Client: The target is a bacterial DUF1844 domain-containing protein, possibly just one domain of it: MAQQQHTDQALFTALLFSLHAAGMQQLGKIMNPLTGEVERDLEQAQATIEMLEMIKRKTAGNLVENENKLLARLLYELQMNYVEEAGKDQKSGTDPTSSGTTTSDTAQDKT

The starting design is an 81-residue minibinder: NNKRIKKIKYLIYLVQLAIKIMEDYIEDLKEELEDEDGDDDEVEIIEEMIENMQAAKKIFKKLLKGLKKKLKKEKKKAKKQ

Structure prediction before any mutation:
């Protein structure tokens, strides 16, 4: 009984970190080592967050306190990073960066 | 051409990323424990989190070892073709 509970806690922790790592990569927080580029997929990141939210709902009342705290902390971090990255896309989509078209004193582009 | 090799490399990358994130969290939790004014119940919760993360890291390291072995096999197979 106690041994099975420890195994499940380690497996649950591994599950949470596998989803958290995938979400952070999808948010472009880590460079892709195969391409050397930062790649973002906000739709996939949102799906990853929704999976963690679903896990939180379906496990409610069945997690020990350290599992509850870990899940909440990892989910919150992804949510905050998602909002940050989504805000960057909205600013980029509505105010395109101009290379030397509308200049202030510092906007010079030698292309 | 070698889409299976690229997939295995990507899985290795994700497992390594999960391990790194857990290592950083463990270090943060250990610094929290060094705050000696912590509640005994809170200290126990943090220690349990660290124990579970160490166990999860062992699971990922075992997975990583298997993925690297599979990658080596696939690279040899691709050279023969």

How does it sit?

Consultant: Every structure and outcome here is predicted, with no binding measurements involved. The binder lays two helices across a mostly helical site. On the first, Y10, Y13 and L14 surround target Q25, while K9, Y13 and L17 reach the target's I30 to L34 loop. Binder I21, M22 and Y25 gather around target F17.

On the second helix, E42 forms a salt bridge with target K69, and binder I45, E48, M49 and N52 cluster at target N66. Binder M53 meets target F17 and L70, and binder A56, I59 and F60 follow the target helix from A10 to S18. This design is the first incumbent, the best so far, on which a mutant is built.

Client: Could K9→Y in the binder weaken the interaction?

Consultant: Unlikely; it is predicted to stay similar. Tyrosine leans on target L34 just as lysine does, so a ring seems to offer that loop residue little more than lysine's hydrocarbon stem. K9 stays.

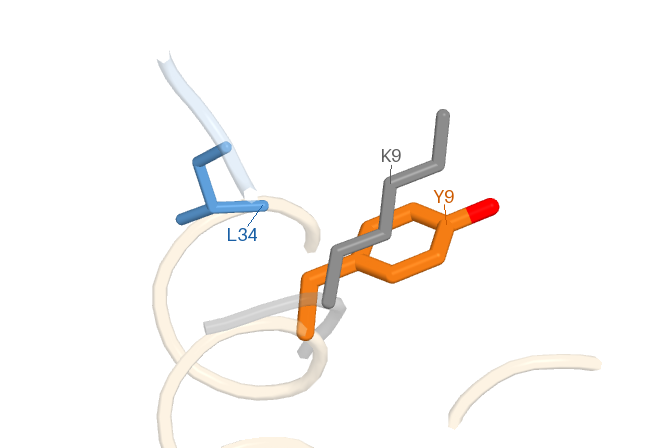
K9→Y beside target L34, with the old side chain gray, the new one orange and the target blue. These views use one predicted model apiece and draw its polar contacts as dashes; some don't hold up in repeat predictions, and the text doesn't count them.

Client: Is Y10→D/L14→A/A56→F an upgrade?

Consultant: No, a large predicted downgrade, and it is dropped. In the incumbent, Y10 hydrogen-bonds to target Q25, L14 rests against that same residue, and A56 nestles against target T13 and A14. The mutant cannot be placed reliably, so its contacts are unknown. Stripping side chains from one patch and crowding another could both contribute.

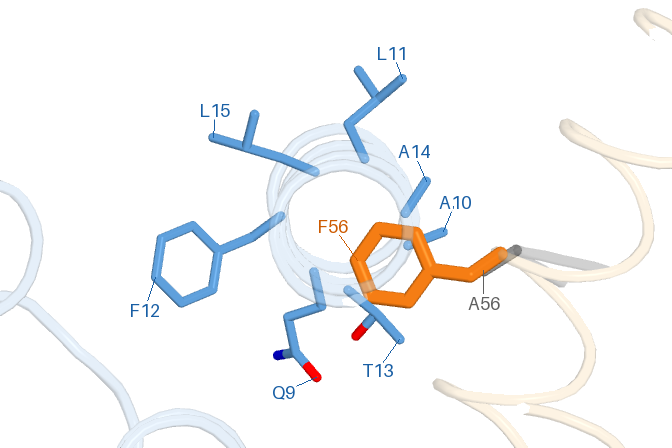
A56→F laid onto the earlier design's pose, near target Q9 through L15.

Client: Would the Y13→M mutant be expected to bind less well than the incumbent?

Consultant: No; better binding is predicted, and M13 is carried forward. Tyrosine touches target Q25, I30 and P33 and hydrogen-bonds to the backbone of target M31. Methionine keeps only Q25 and P33. A flexible chain may settle more easily beside the loop, but the contacts alone don't explain the gain.

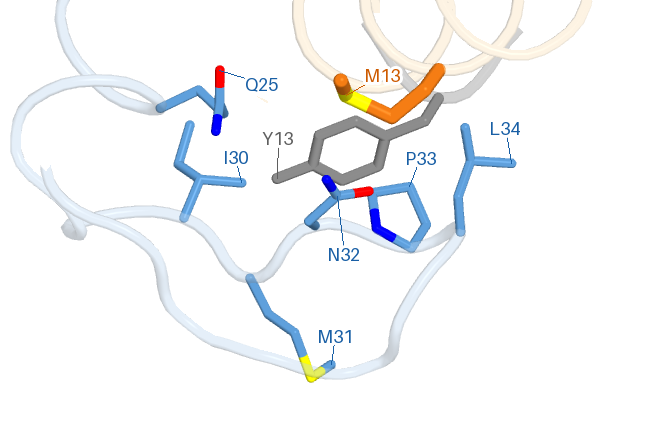
Y13→M beside target Q25 and loop residues I30 through L34.

Client: Could F60→Q weaken the interaction?

Consultant: Unlikely; modelled binding stays similar, and F60 remains. Phenylalanine lies against target A14 and S18, whereas glutamine hydrogen-bonds to the A14 backbone and to S18. The polar bonds apparently make up for the lost ring.

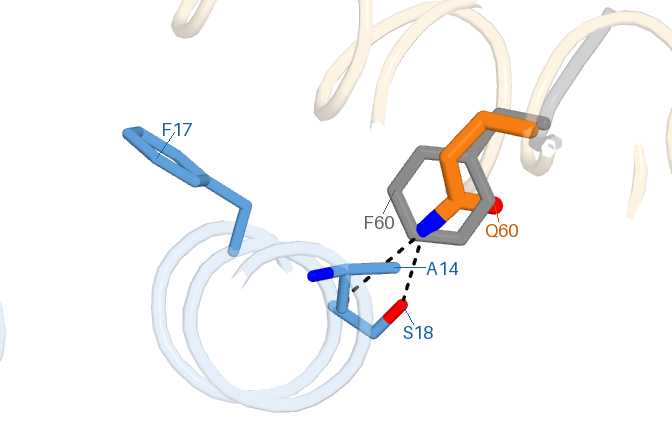
F60→Q with target A14, F17 and S18.

Client: Is L17→V/I45→Y/F60→V an upgrade?

Consultant: No, a predicted downgrade, so the incumbent holds. V17 still reaches target A21 and I30, but V60 loses target S18. Y45 gives up target E65 and hydrogen-bonds to target N66, which binder E48 releases. The incumbent's salt bridge from E32 to target R73 also goes. New bonds from binder N52 to target A10 and T13 seem not to compensate, and no single change can be blamed.

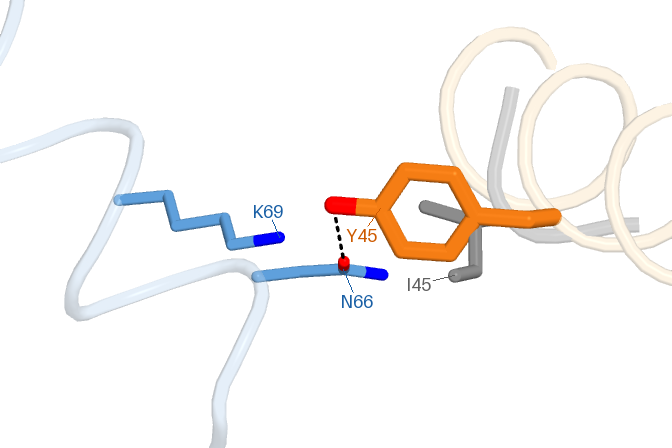
I45→Y near target N66 and K69, with the old binder laid onto the new pose.

Client: Would weaker binding be expected from K9→R/E42→Q?

Consultant: No, comparable binding is predicted, and neither change is kept. R9 only grazes target L34, and Q42 replaces the salt bridge to target K69 with a hydrogen bond. That suggests a neutral polar partner can serve this lysine.

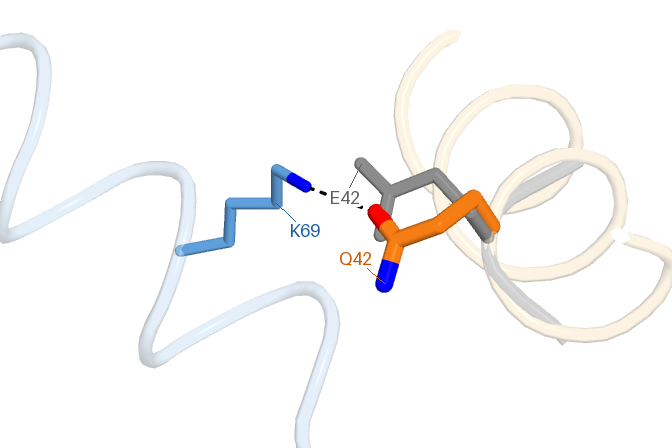
E42→Q opposite target K69.

Client: Could A56→F alone weaken the interaction?

Consultant: Yes, it is predicted to weaken it greatly, so A56 stays. Alanine sits close against target T13 and A14, and with phenylalanine no dependable pose emerges. The helices probably approach too closely here to admit a ring. This change could also suffice to explain the earlier triple mutant containing it.

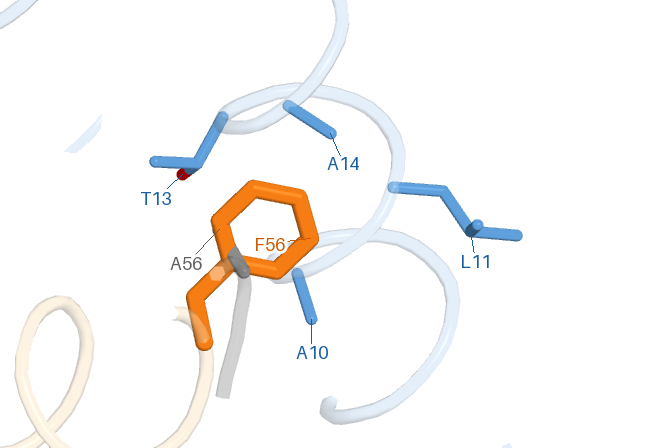
A56→F with target A10, L11, T13 and A14.

Client: Is N52→L an upgrade?

Consultant: No, a steep computed downgrade, and N52 is retained. Leucine still touches target Q9 but cannot make asparagine's hydrogen bonds to target Q9 and N66. Farther off, binder E32 loses target R73 and binder I45 loses target E65. The two side chains are similar in size, so the amide's ability to donate and accept hydrogen bonds is probably what counts.

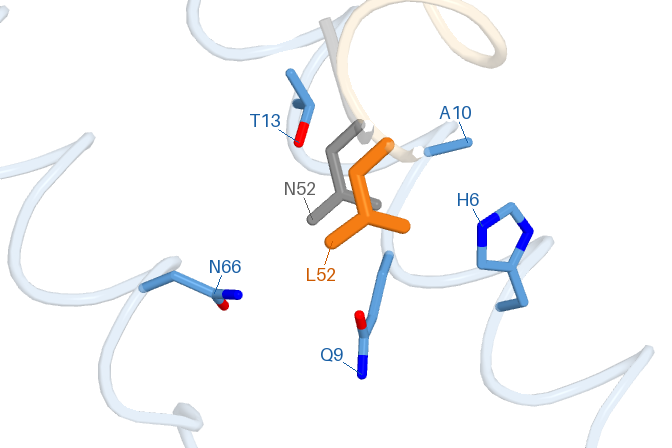
N52→L among target H6, Q9, A10, T13 and N66.

Client: Would the M22→Y mutant be expected to bind less well?

Consultant: Yes, much weaker binding is predicted, and it is set aside. Either side chain touches target F17, and the only contact lost is between binder F60 and target S18. That hardly explains so large a drop, though a rigid ring may fit poorly where methionine can bend.

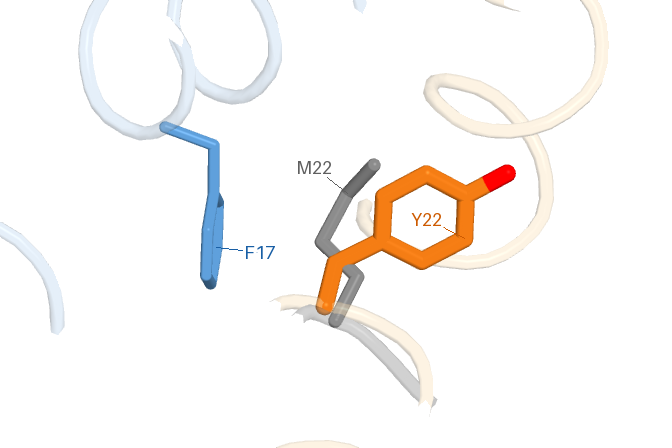
M22→Y next to target F17.

Client: Could N52→K/M53→I weaken the interaction?

Consultant: Yes, severely by prediction, so the incumbent stands. I53 touches target F17 as methionine does. K52 keeps a hydrogen bond to target N66 and adds a salt bridge to target E67, but loses the hydrogen bond to target Q9. The leucine mutant loses that bond too, which points toward position 52, although this pair doesn't separate the changes.

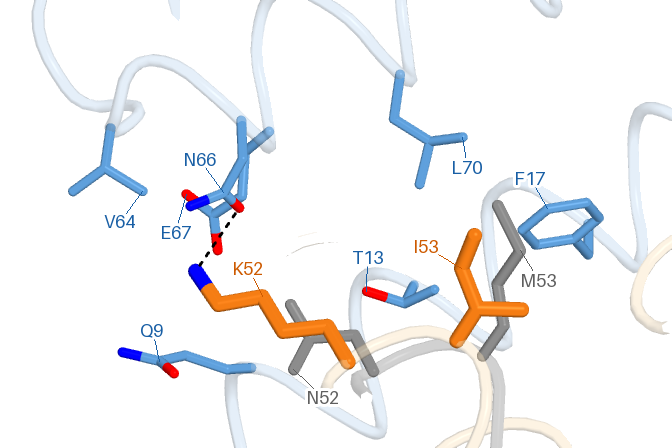
N52→K/M53→I with target residues including Q9, F17, N66 and E67.

Client: Is E42→D/N52→D an upgrade?

Consultant: No, a modelled downgrade, and both changes are left behind. The shorter D42 no longer holds target K69. D52 bonds to target N66 but not to target Q9, and binder E48 loses its own hydrogen bond to N66. Aspartate has asparagine's shape without its donor group, which may unsettle this network, though the lost salt bridge could also matter.

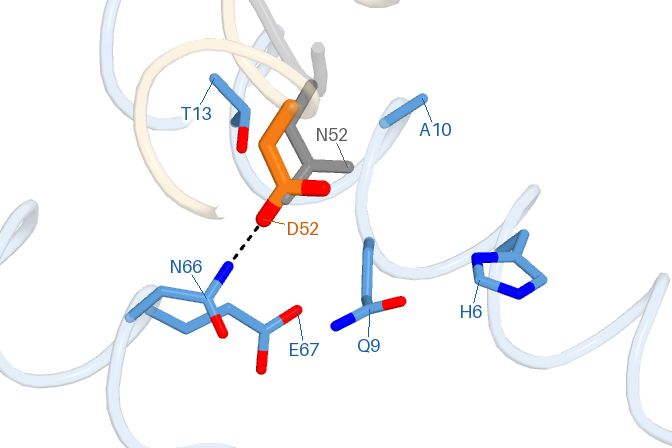
N52→D with target residues including Q9, T13, N66 and E67.

Client: Is the E42→D/I45→F/E48→Q mutant predicted to bind less well than the incumbent?

Consultant: Yes, far weaker binding is expected, so none of the changes is adopted. D42 again lets go of target K69. F45 reaches that lysine as well as target E65 and N66, but Q48 merely brushes N66, where glutamate makes a hydrogen bond. Binder N52 swaps its bond to target Q9 for bonds to target A10 and T13, and binder M49 leaves target L70. Together the changes seem to pull this polar patch out of alignment.

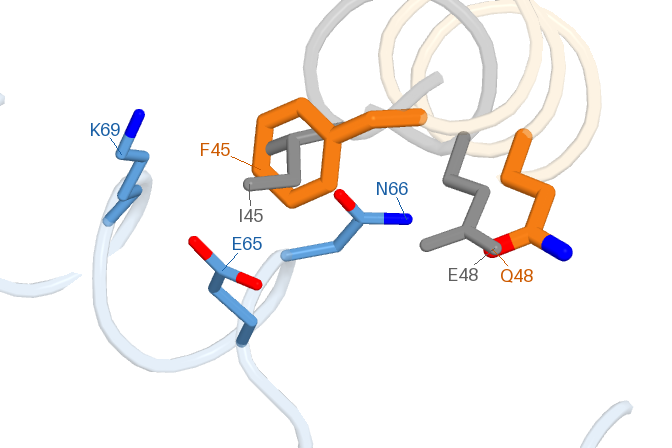
I45→F/E48→Q facing target E65, N66 and K69.

Client: Could K9→R/Y25→F weaken the interaction?

Consultant: Unlikely; it is expected to stay similar, leaving the incumbent in place. R9 rests on target L34 as lysine does. F25 loses tyrosine's hydrogen bond to target E77, but keeps target F17, R73 and L74 and adds L70. The ring appears to matter more than its hydroxyl.

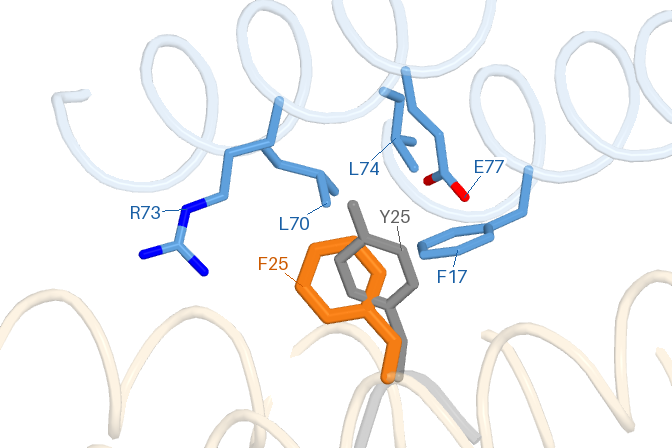
Y25→F among target F17, L70, R73, L74 and E77.

Client: Is I45→K an upgrade?

Consultant: No, a major predicted downgrade, and I45 stays. Isoleucine fits against target E65 and N66. Lysine instead forms a salt bridge with E65, alongside a backbone hydrogen bond with N66. Meanwhile binder E48 loses N66 entirely, and target R73 switches from binder E32 to D28. New charge pairs apparently cannot replace a compact side chain that leaves its neighbours in position.

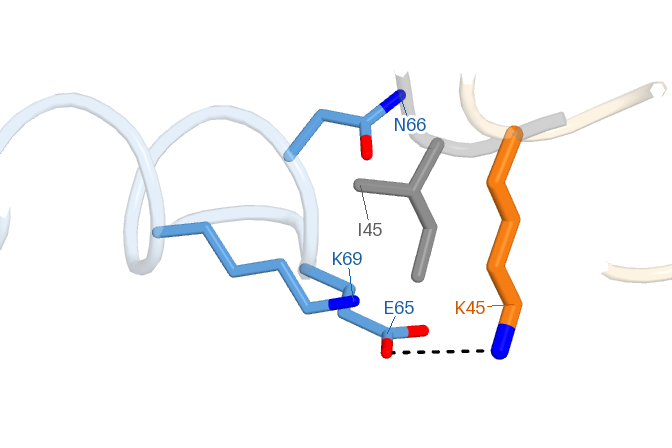
I45→K beside target E65, N66 and K69.

Client: Would poorer binding be expected from E32→M/E42→R/I45→L?

Consultant: Yes, much poorer binding is predicted, and the mutant is discarded. M32 and R42 find no steady partner, so the salt bridges to target R73 and K69 vanish. L45 keeps target E65 and N66 and adds K69, while binder M49 loses target L70. Removing acids and adding a positive charge opposite a basic surface is a plausible cause, but the leucine may share the blame.

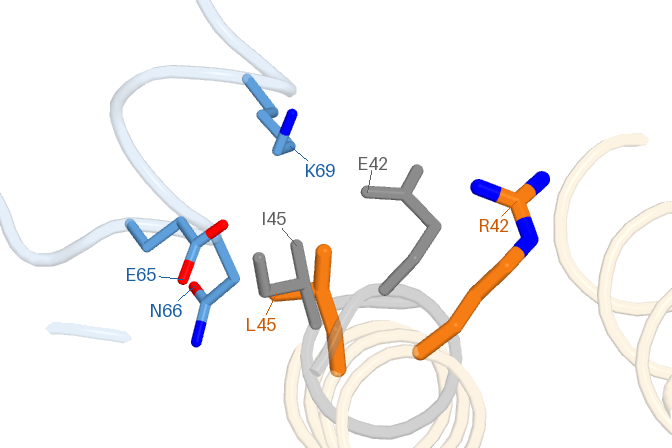
E42→R/I45→L facing target E65, N66 and K69.

Client: Could Y10→F/M53→Q weaken the interaction?

Consultant: Yes, it is predicted to weaken it, and neither change is kept. F10 settles against target Q25, which tyrosine only skims in the incumbent. Q53 keeps target F17 and adds target T13. The contacts show no obvious loss, but burying a polar amide beside that aromatic ring may be costly.

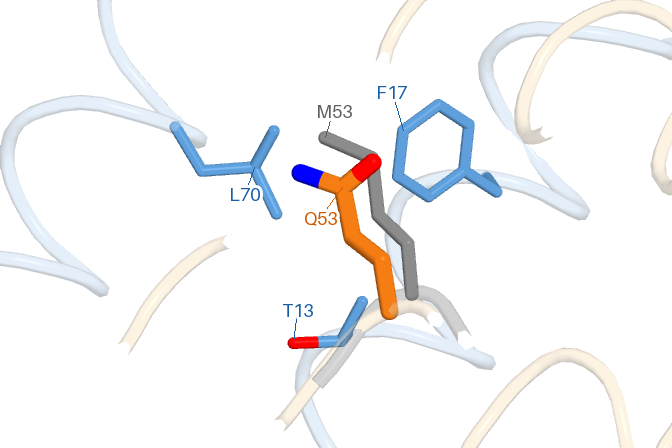
M53→Q near target T13, F17 and L70.

Client: Is I21→L/L29→F an upgrade?

Consultant: Yes, a predicted upgrade, and both changes enter the incumbent. L21 holds target F17 and A21 while releasing target H20. F29 lies against target R73, which leucine scarcely reaches. Aromatic rings pair well with arginine's flat charged group, so that may help, but either change could be responsible.

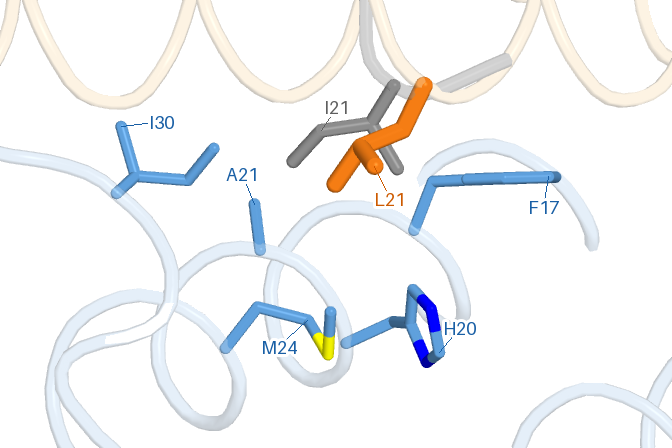
I21→L among target F17, H20, A21, M24 and I30.

Client: Would the L14→V/L17→I/M53→I mutant be expected to bind less well than this incumbent?

Consultant: No; better binding is predicted, and all three changes are carried forward. V14 exchanges glancing contacts with target A21, A22 and Q25 for a firmer one with target S18. I17 keeps target A21 and I30 and adds Q25 and P33. I53 extends from target F17 to T13 and L70. Binder A18, L21 and F29 gain target F17, I30 and L70 respectively, although binder Y10 loses a hydrogen bond to target Q25. The branched side chains seem jointly to give a closer nonpolar fit.

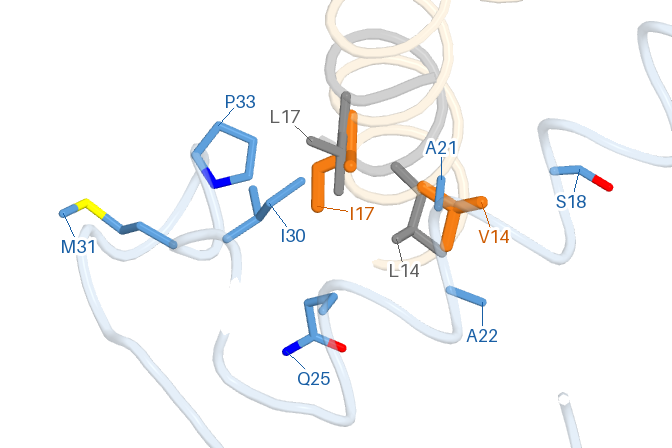
L14→V/L17→I with target residues including S18, A21, Q25, I30 and P33.

Client: Which design is best overall?

Consultant: The one carrying Y13→M/L14→V/L17→I/I21→L/L29→F/M53→I. It is predicted to bind far better than the start, with a confidently modelled interface: NNKRIKKIKYLIMVVQIAIKLMEDYIEDFKEELEDEDGDDDEVEIIEEMIENIQAAKKIFKKLLKGLKKKLKKEKKKAKKQ

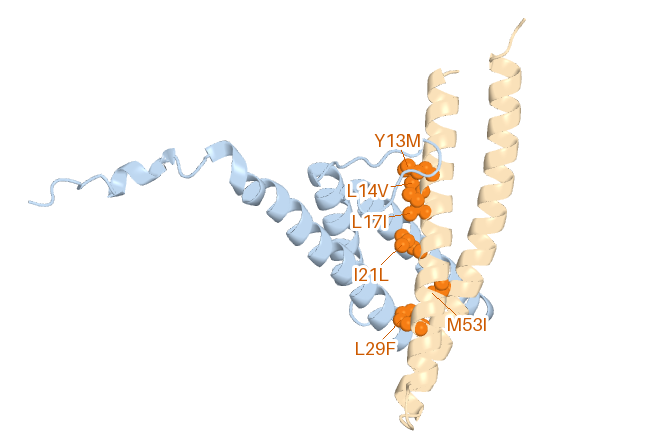
The final complex, with the target pale blue, the binder pale orange and side chains that differ from the start as orange spheres.

Client: So what does this target want from a binder?

Consultant: The predictions favor close nonpolar cover around target F17, A21 and L70 and the nearby loop. Binder M13, V14, I17, L21, M22 and I53 supply it, with aromatic rings at 25 and 29 beside target R73. Of the adopted changes, only methionine at 13 shows its benefit alone; the others come in groups.

They also favor preserving the arrangement around target Q9 and N66: asparagine at binder 52, isoleucine at 45 and probably glutamate at 48. Binder 56 is best kept small. Glutamates at binder 32 and 42 suit target R73 and K69, though glutamine seems acceptable at 42. There is also latitude for tyrosine or arginine at binder 9, phenylalanine at 25 and glutamine at 60.

The clearest things to avoid in the binder are phenylalanine at 56, tyrosine at 22, leucine at 52 and lysine at 45. Combined changes also cast doubt on a charge at 52, a ring at 45, glutamine at 53 and removing the acids at 32 and 42 together. An extra salt bridge or hydrogen bond is not predicted to pay when it disturbs the existing fit around target Q9 and N66.